# Editing a nanobody against an SDR family oxidoreductase

The target is an SDR family NAD(P)-dependent oxidoreductase from Alphaproteobacteria.

Target sequence, possibly a single domain: MSLFDLTGKVALLTGASKGMGLAMATALADHGATVVISARKQEALDTAAAGINARGKGTAYAVSCNVGDKDQLQALVDKTHALAGPIDIVIGNAGGQSLLRENLKNRR

Starting nanobody, numbered sequentially along the chain: QVQLVESGGGLVQPRGSLRLSCAASGFTFSIQAMSWYRQAPGKEREMVSTINIQTGRTNYSDSVKGRFTISRDNAKNTVYLHMNSLKPEDTAVYYCNAVLRYDDPWGQGTQVTVSS

A model of the two together, with the target as the first chain:
């Protein structure tokens, strides 16, 4: 039994198609989390999600979003909820984190 | 592309039941999740229920939990919303939505009216 078992947890990560964001998403998924990764370009996200899913430890979904666009941010939250359920963890790597946190409070 | 058509709306008495259907057509194997939303006059659209097509995981808003059930018939590419113990506050236009990689299709909506 792992002290860091995230089975059943849902994480939404922005700025997560590469670099630190992708590394964090991969680590969360490796501990059993379902992760929704977001960035502007869908193709890069698809590649990143496929890599996480191939590891077989957690689940990743790719949802593109410009986090500076309020409507796209709302759609990202809605799609995350539809794909994975209520969000437990939010990691903002591309800005817009304050707006994302406010949106999550209003969606309850 | 994917097209969604809702049906089953209507007028029903309080504590009554109704079943909504959302039939998907077109490139349906790409659908990742399907959801029901509703919008009452003068209010914002709100999530009612979701189902992940791959895992079968369902989620419900607190306002409908225990009263509504979402289900899927894979053979018909159709998602249902079984609504029981209906209340006047459930009156709204109900919309079906599907999550896909490159598209965000919505149905035209079906009216549900709960009145005595």
């Amino acid at each position: 039994m792992s002290l860091f078992d995230l089975t059943g947890k849902v994480a939404l990560l922005t700025g997560a198609s590469k670099g630190m964001g992708l590394a964090m998403a991969t680590a969360l998924a490796d501990h059993g989390a379902t992760v929704v990764i977001s960035a502007r370009k869908q193709e890069a996200l698809d590649t990143a999600a496929a890599g996480i899913n191939a590891r077989g430890k957690g689940t990743a979904y790719a949802v593109s979003c410009n986090v500076g666009d309020k409507d796209q941010l709302q759609a990202l939250v809605d799609k995350t909820h539809a794909l994975a359920g209520p969000i437990d963890i939010v990691i903002g790597n591309a800005g817009g984190q304050s707006l994302l946190r406010e949106n999550l409070k209003n969606r309850r | 592309q994917v097209q969604l058509v809702e049906s089953g709306g209507g007028l029903v008495q309080p504590r009554g039941s109704l079943r909504l259907s959302c039939a998907a057509s077109g490139f349906t194997f790409s659908i990742q999740a399907m959801s029901w939303y509703r919008q009452a006059p003068g209010k914002e659209r709100e999530m009612v229920s979701t189902i992940n097509i791959q895992t079968g995981r369902t989620n419900y808003s607190d306002s409908v939990k225990g009263r509504f059930t979402i289900s899927r018939d894979n053979a018909k590419n159709t998602v249902y919303l079984h609504m029981n113990s209906l209340k006047p506050e459930d009156t709204a236009v109900y919309y079906c939505n599907a999550v896909l990689r490159y598209d965000d299709p919505w149905g035209q909506g079906t009216q549900v009216t709960v009145s005595s």

All structures and binding effects described here are predicted by computation rather than measured.

## CDR3 and CDR1 along the target's helix

The first variant puts glutamine in place of Asp104, a CDR3 residue lying against the target's Lys79. The edit appears detrimental to predicted binding. Glutamine still meets Lys79, but binder Arg101 loses contact with target Gln42. Removing a negative charge beside a lysine may explain the cost.

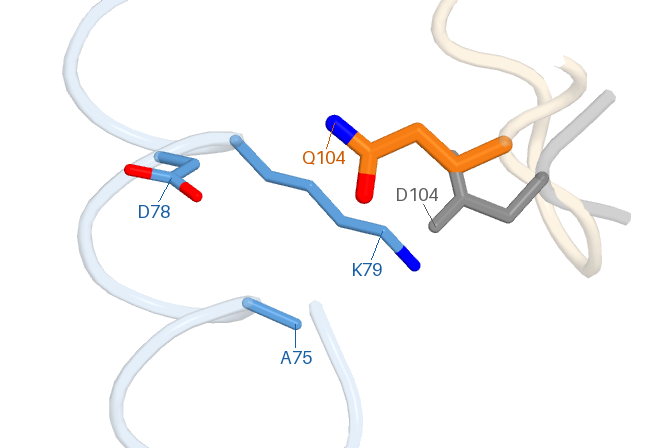
Glutamine (orange) in place of Asp104 (gray), with target Ala75, Asp78 and Lys79 in blue. Here and below, any dashes link polar atoms that lie close in one sampled model; only those that persist from model to model count as bonds in the text.

Next comes valine in place of Ala33, which rests on target Ala82 and Leu83 from CDR1. When it is introduced, the modelled complex is far weaker. No reliable binding arrangement emerges, so crowding by the branched side chain is only a plausible guess.

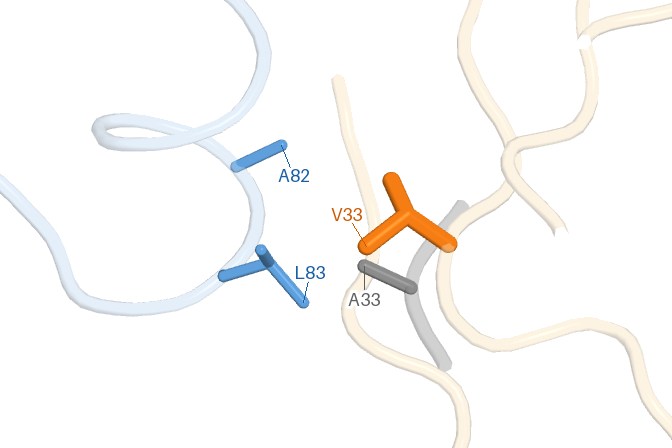
Valine in place of Ala33, with target Ala82 and Leu83.

Binder Val99, in CDR3, contacts target Lys79 and Leu83. The variant with leucine in its place shows a predicted affinity loss. Leucine keeps both partners, and binder Asp104 gains a salt bridge to Lys79, so the contacts do not explain the decline.

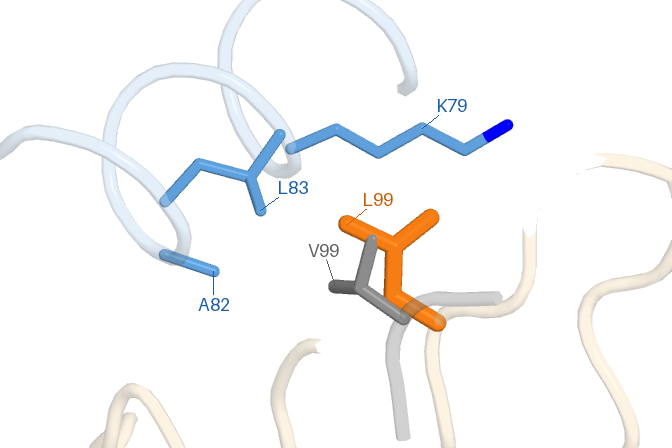
Leucine in place of Val99, with target Lys79, Ala82 and Leu83.

Ser35 of CDR1 only grazes target Ala82. With aspartate in its place, the binder is predicted to grip far worse. Its position on the target becomes uncertain, perhaps because burying a charge beside a nonpolar alanine is costly.

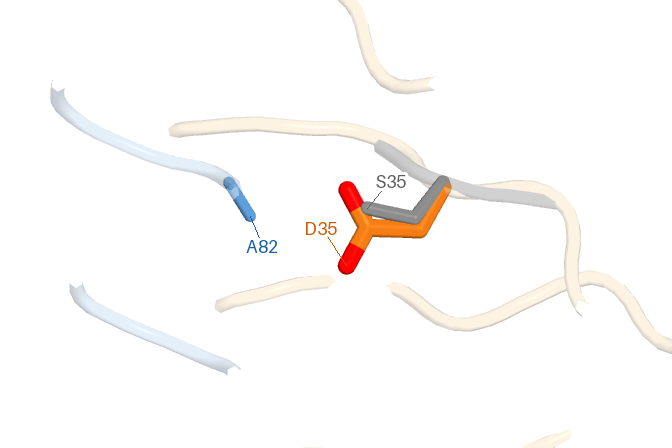
Aspartate in place of Ser35, overlaid on the parent's pose, with target Ala82.

Another variant puts leucine in place of Ala33, the binder's small contact with target Ala82 and Leu83. This appears severely detrimental to computed binding. As with valine, the binder cannot be placed reliably, suggesting that this site has little room for added bulk.

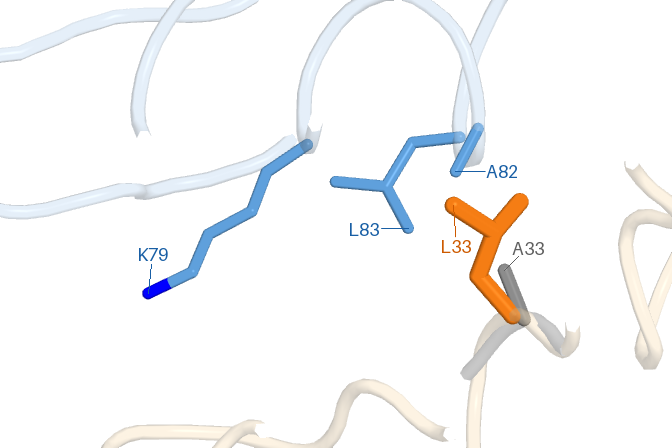
Leucine in place of Ala33, overlaid on the parent's pose, with target Lys79, Ala82 and Leu83.

## CDR2 and the contact with target Gln42

In CDR2, Asn59 brushes target His81, Gly85 and Pro86. When serine is introduced in its place, the modelled complex is about as tight as before. Serine hydrogen-bonds to His81, which binder Thr50 now also touches, but these additions bring no clear benefit, and the edit is not kept.

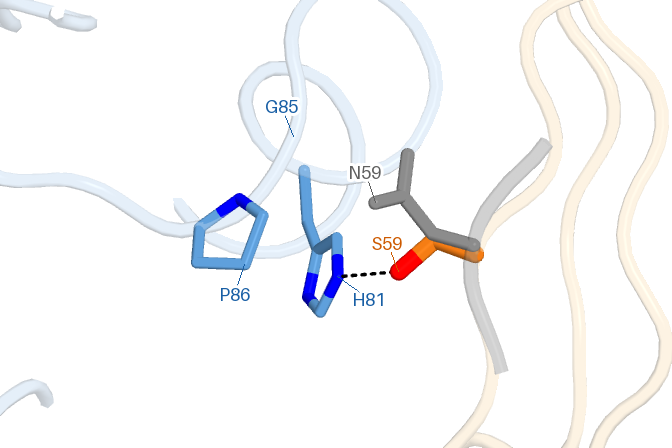
Serine in place of Asn59, with target His81, Gly85 and Pro86.

Tyr102 of CDR3 leans on target Gln42. Leucine in its place gives a predicted loss of affinity. Leucine hardly reaches Gln42, and binder Arg101 loses that contact too. The broad aromatic ring probably covers this surface better and may help position its neighbour.

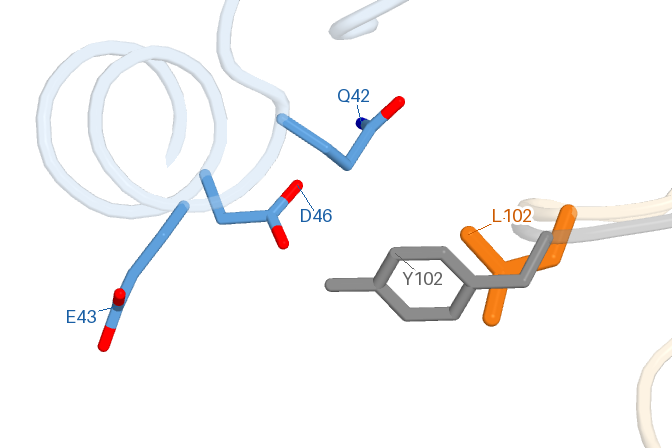
Leucine in place of Tyr102, with target Gln42, Glu43 and Asp46.

Ile51 of CDR2 makes only glancing contact with target Ala82. With valine in its place, the binder is expected to grip about the same. The contact remains marginal, so the missing carbon likely matters little. The parent sequence stays unchanged.

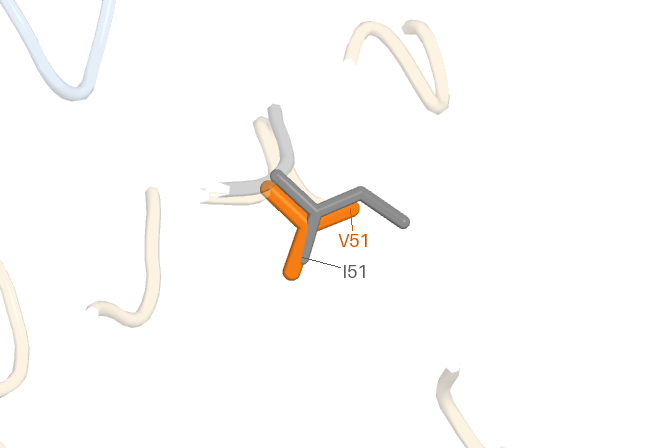
Valine in place of Ile51, with no target residue near enough to draw.

## Around target Ala82 and Leu83

Back in CDR3, isoleucine goes in place of Val99, which touches target Lys79 and Leu83. The edit appears harmful to modelled binding. Isoleucine keeps Lys79 but loses Leu83, while binder Asp104 gains the salt bridge to Lys79. Preserving valine's branching near the backbone seems insufficient when the side chain grows.

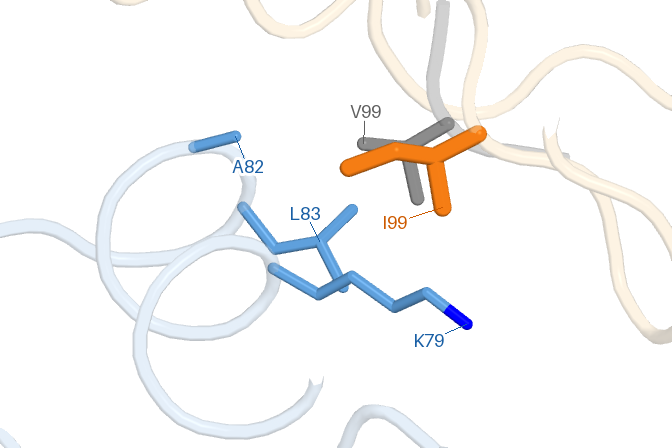
Isoleucine in place of Val99, with target Lys79, Ala82 and Leu83.

Methionine in place of Val99 offers the same two target residues a flexible chain. When it is introduced, the predicted complex is weaker. Both contacts survive, binder Arg57 reaches target Gly85, and the Asp104 salt bridge forms, but binder Gln32 loses target Leu83. Extra length may disturb the surrounding fit.

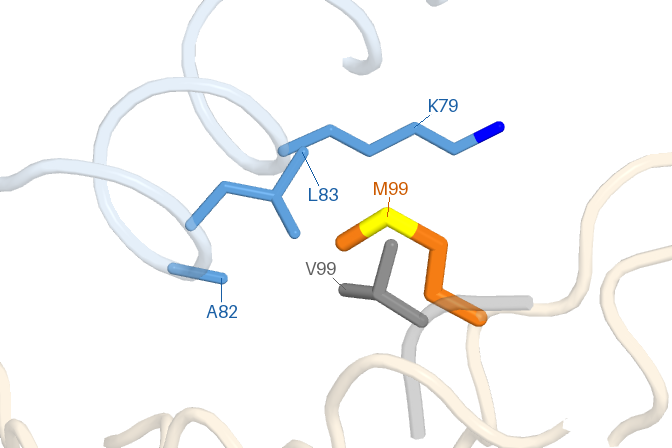
Methionine in place of Val99, with target Lys79, Ala82 and Leu83.

Gln32 of CDR1 lies against target Leu83. The variant with phenylalanine in its place shows a large predicted affinity loss. The ring still meets Leu83 and binder Asp104 gains its salt bridge, while binder Arg101 loses target Gln42. These modest shifts leave the size of the loss unexplained.

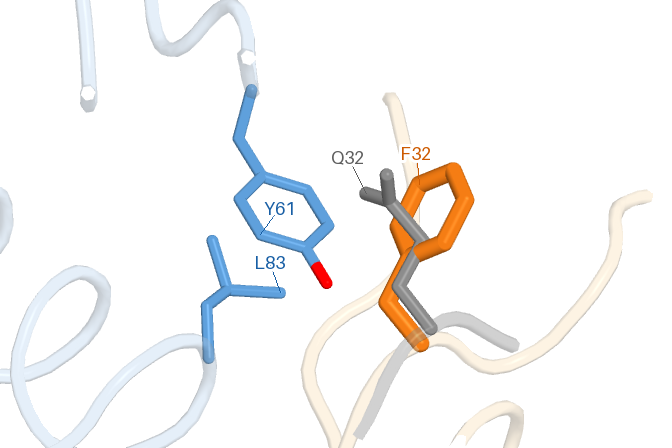
Phenylalanine in place of Gln32, with target Tyr61 and Leu83.

Next is asparagine in place of Ser35, the binder residue that skims target Ala82. With this edit, the binder is computed to grip worse. The faint contact persists, and binder Asp104 again gains its salt bridge. Since neutral asparagine also hurts, though less than aspartate, both size and charge probably matter.

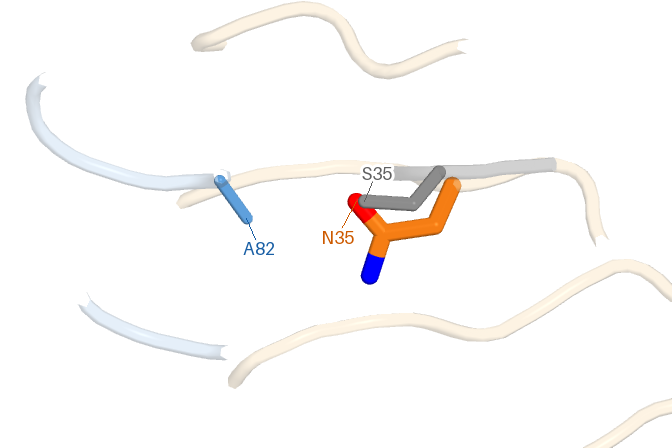
Asparagine in place of Ser35, with target Ala82.

Thr50 of CDR2 sits against target Ala82. Serine in its place appears beneficial to predicted binding, and this variant becomes the parent sequence. Serine keeps Ala82, while in the binder's framework Tyr37 hydrogen-bonds to target Asp78 and Met47 settles against it. Binder Asp104 also forms its salt bridge to target Lys79. Dropping a methyl group may let the target's helix sit closer to the framework.

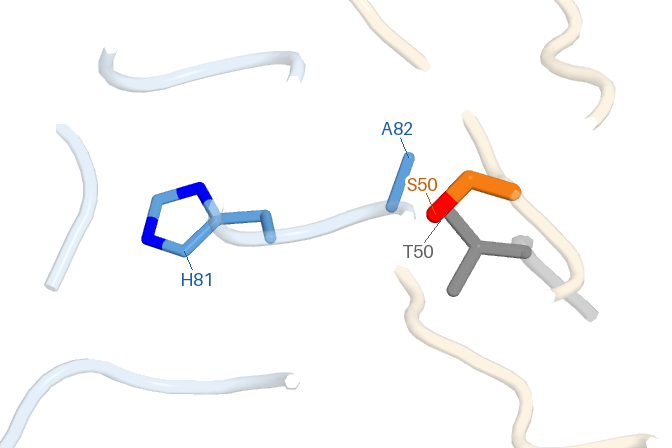
Serine in place of Thr50, with target His81 and Ala82.

## The target's helix and its neighbouring strand and loop

Tyrosine now goes in place of Asp104, the binder's salt-bridge partner for target Lys79. When it is introduced, the modelled complex is tighter, and the edit joins Ser50 in the parent sequence. Tyrosine lies against target Ala75 and Lys79. The framework contacts with target Asp78 disappear, as does a hydrogen bond from binder Tyr102 to target Asp46. The ring's broad surface may repay the lost charge in a way that glutamine, tried on the earlier parent, cannot.

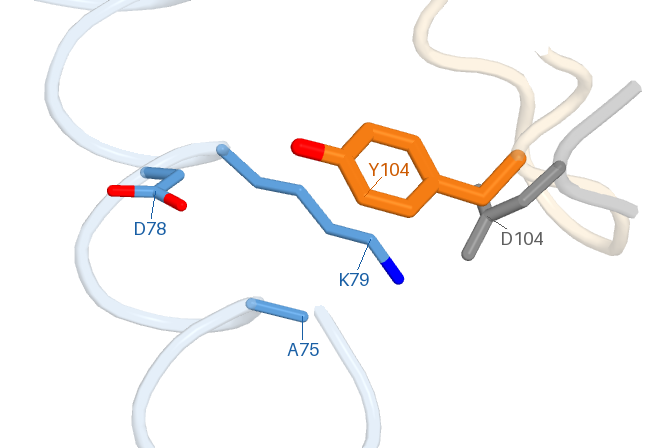
Tyrosine in place of Asp104, with target Ala75, Asp78 and Lys79.

Gln54 of CDR2 has no lasting contact with the target. Glutamate in its place leaves predicted affinity about level and is not carried forward. It only brushes target Tyr61, probably too peripheral a contact to matter.

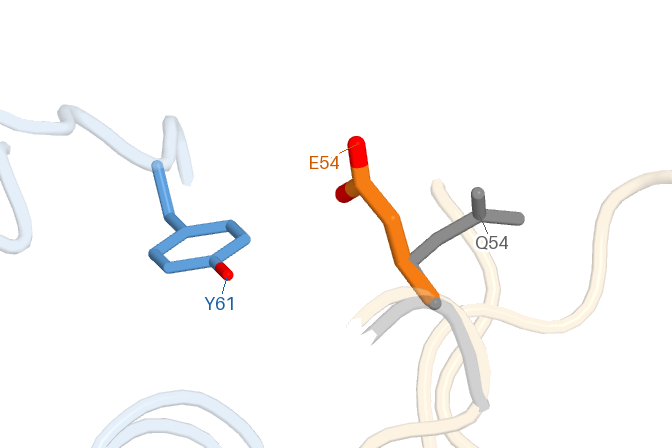
Glutamate in place of Gln54, with target Tyr61.

Serine in place of Val99 puts a small polar group where the binder meets target Lys79 and Leu83. With it, the binder is predicted to grip far worse. Serine merely grazes target Lys79 and Ala82, although the backbone of binder Asp103 gains a hydrogen bond to Lys79. Lost nonpolar contact with Leu83 is the likely cost.

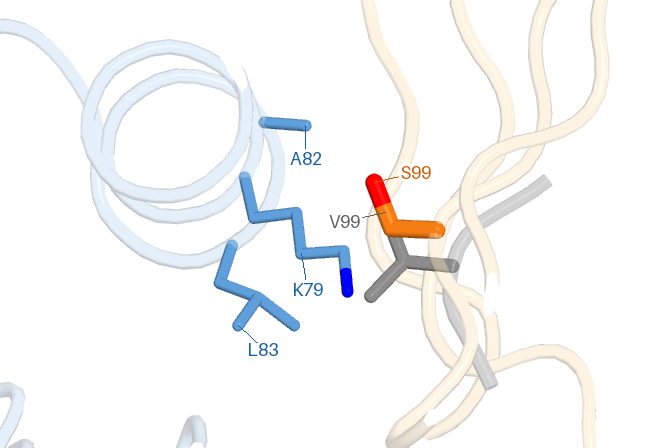
Serine in place of Val99, with target Lys79, Ala82 and Leu83.

In the current parent sequence, Asn59 rests on target His81 and hydrogen-bonds to its backbone. Tyrosine in place of Asn59 appears beneficial to computed binding and is kept. The ring spans target His81, Gly85 and Pro86, binder Ser50 takes up a hydrogen bond to the His81 backbone, and both framework contacts with target Asp78 return. Binder Val99, Arg101 and Tyr104 lose their respective contacts with target Lys79, Gln42 and Ala75. Covering the loop, which serine is too short to do, plausibly helps outweigh those losses.

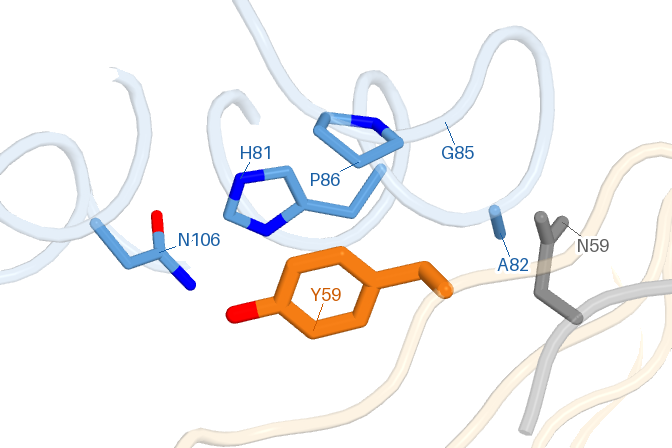
Tyrosine in place of Asn59, with target His81, Ala82, Gly85, Pro86 and Asn106.

## The whole interface

The best design combines serine in place of Thr50, tyrosine in place of Asn59 and tyrosine in place of Asp104. It is predicted to bind far better than the starting nanobody, with a confidently modelled interface.

Final sequence: QVQLVESGGGLVQPRGSLRLSCAASGFTFSIQAMSWYRQAPGKEREMVSSINIQTGRTYYSDSVKGRFTISRDNAKNTVYLHMNSLKPEDTAVYYCNAVLRYDYPWGQGTQVTVSS

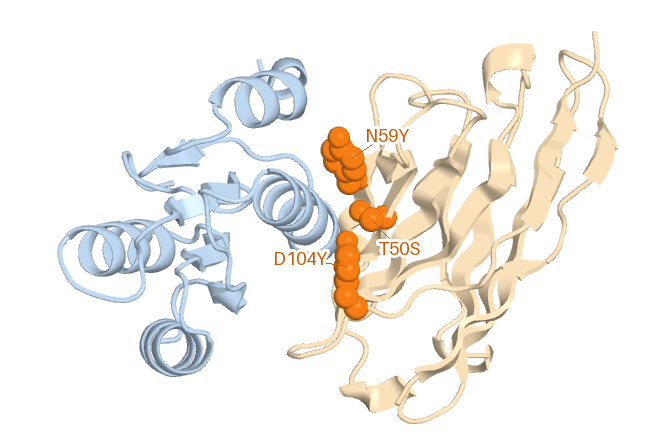
The final complex, with the target pale blue, the binder pale orange and the edited side chains as orange spheres.

The predictions favor compact binder residues against target Ala82 and Leu83: alanine at 33, serine at 35 and 50, and valine at 99. Around that centre they favor tyrosines, at 59 over the target's His81 and adjoining loop, at 102 against its Gln42, and at 104 along its Lys79.

Polar contacts complete the modelled interface, though no edit tests these three positions directly. Binder Tyr37 hydrogen-bonds to target Asp78, binder Asn52 bonds to target Tyr61 and the Leu83 backbone, and binder Arg101 forms a salt bridge with target Asp46.

The predictions argue against enlarging binder positions 33, 35 or 99, making 99 small and polar, or putting phenylalanine at 32, leucine at 102 or glutamine at 104. They also favor overall fit above any single bond, since the salt bridge to target Lys79 appears in several poorer variants and is absent from the best design.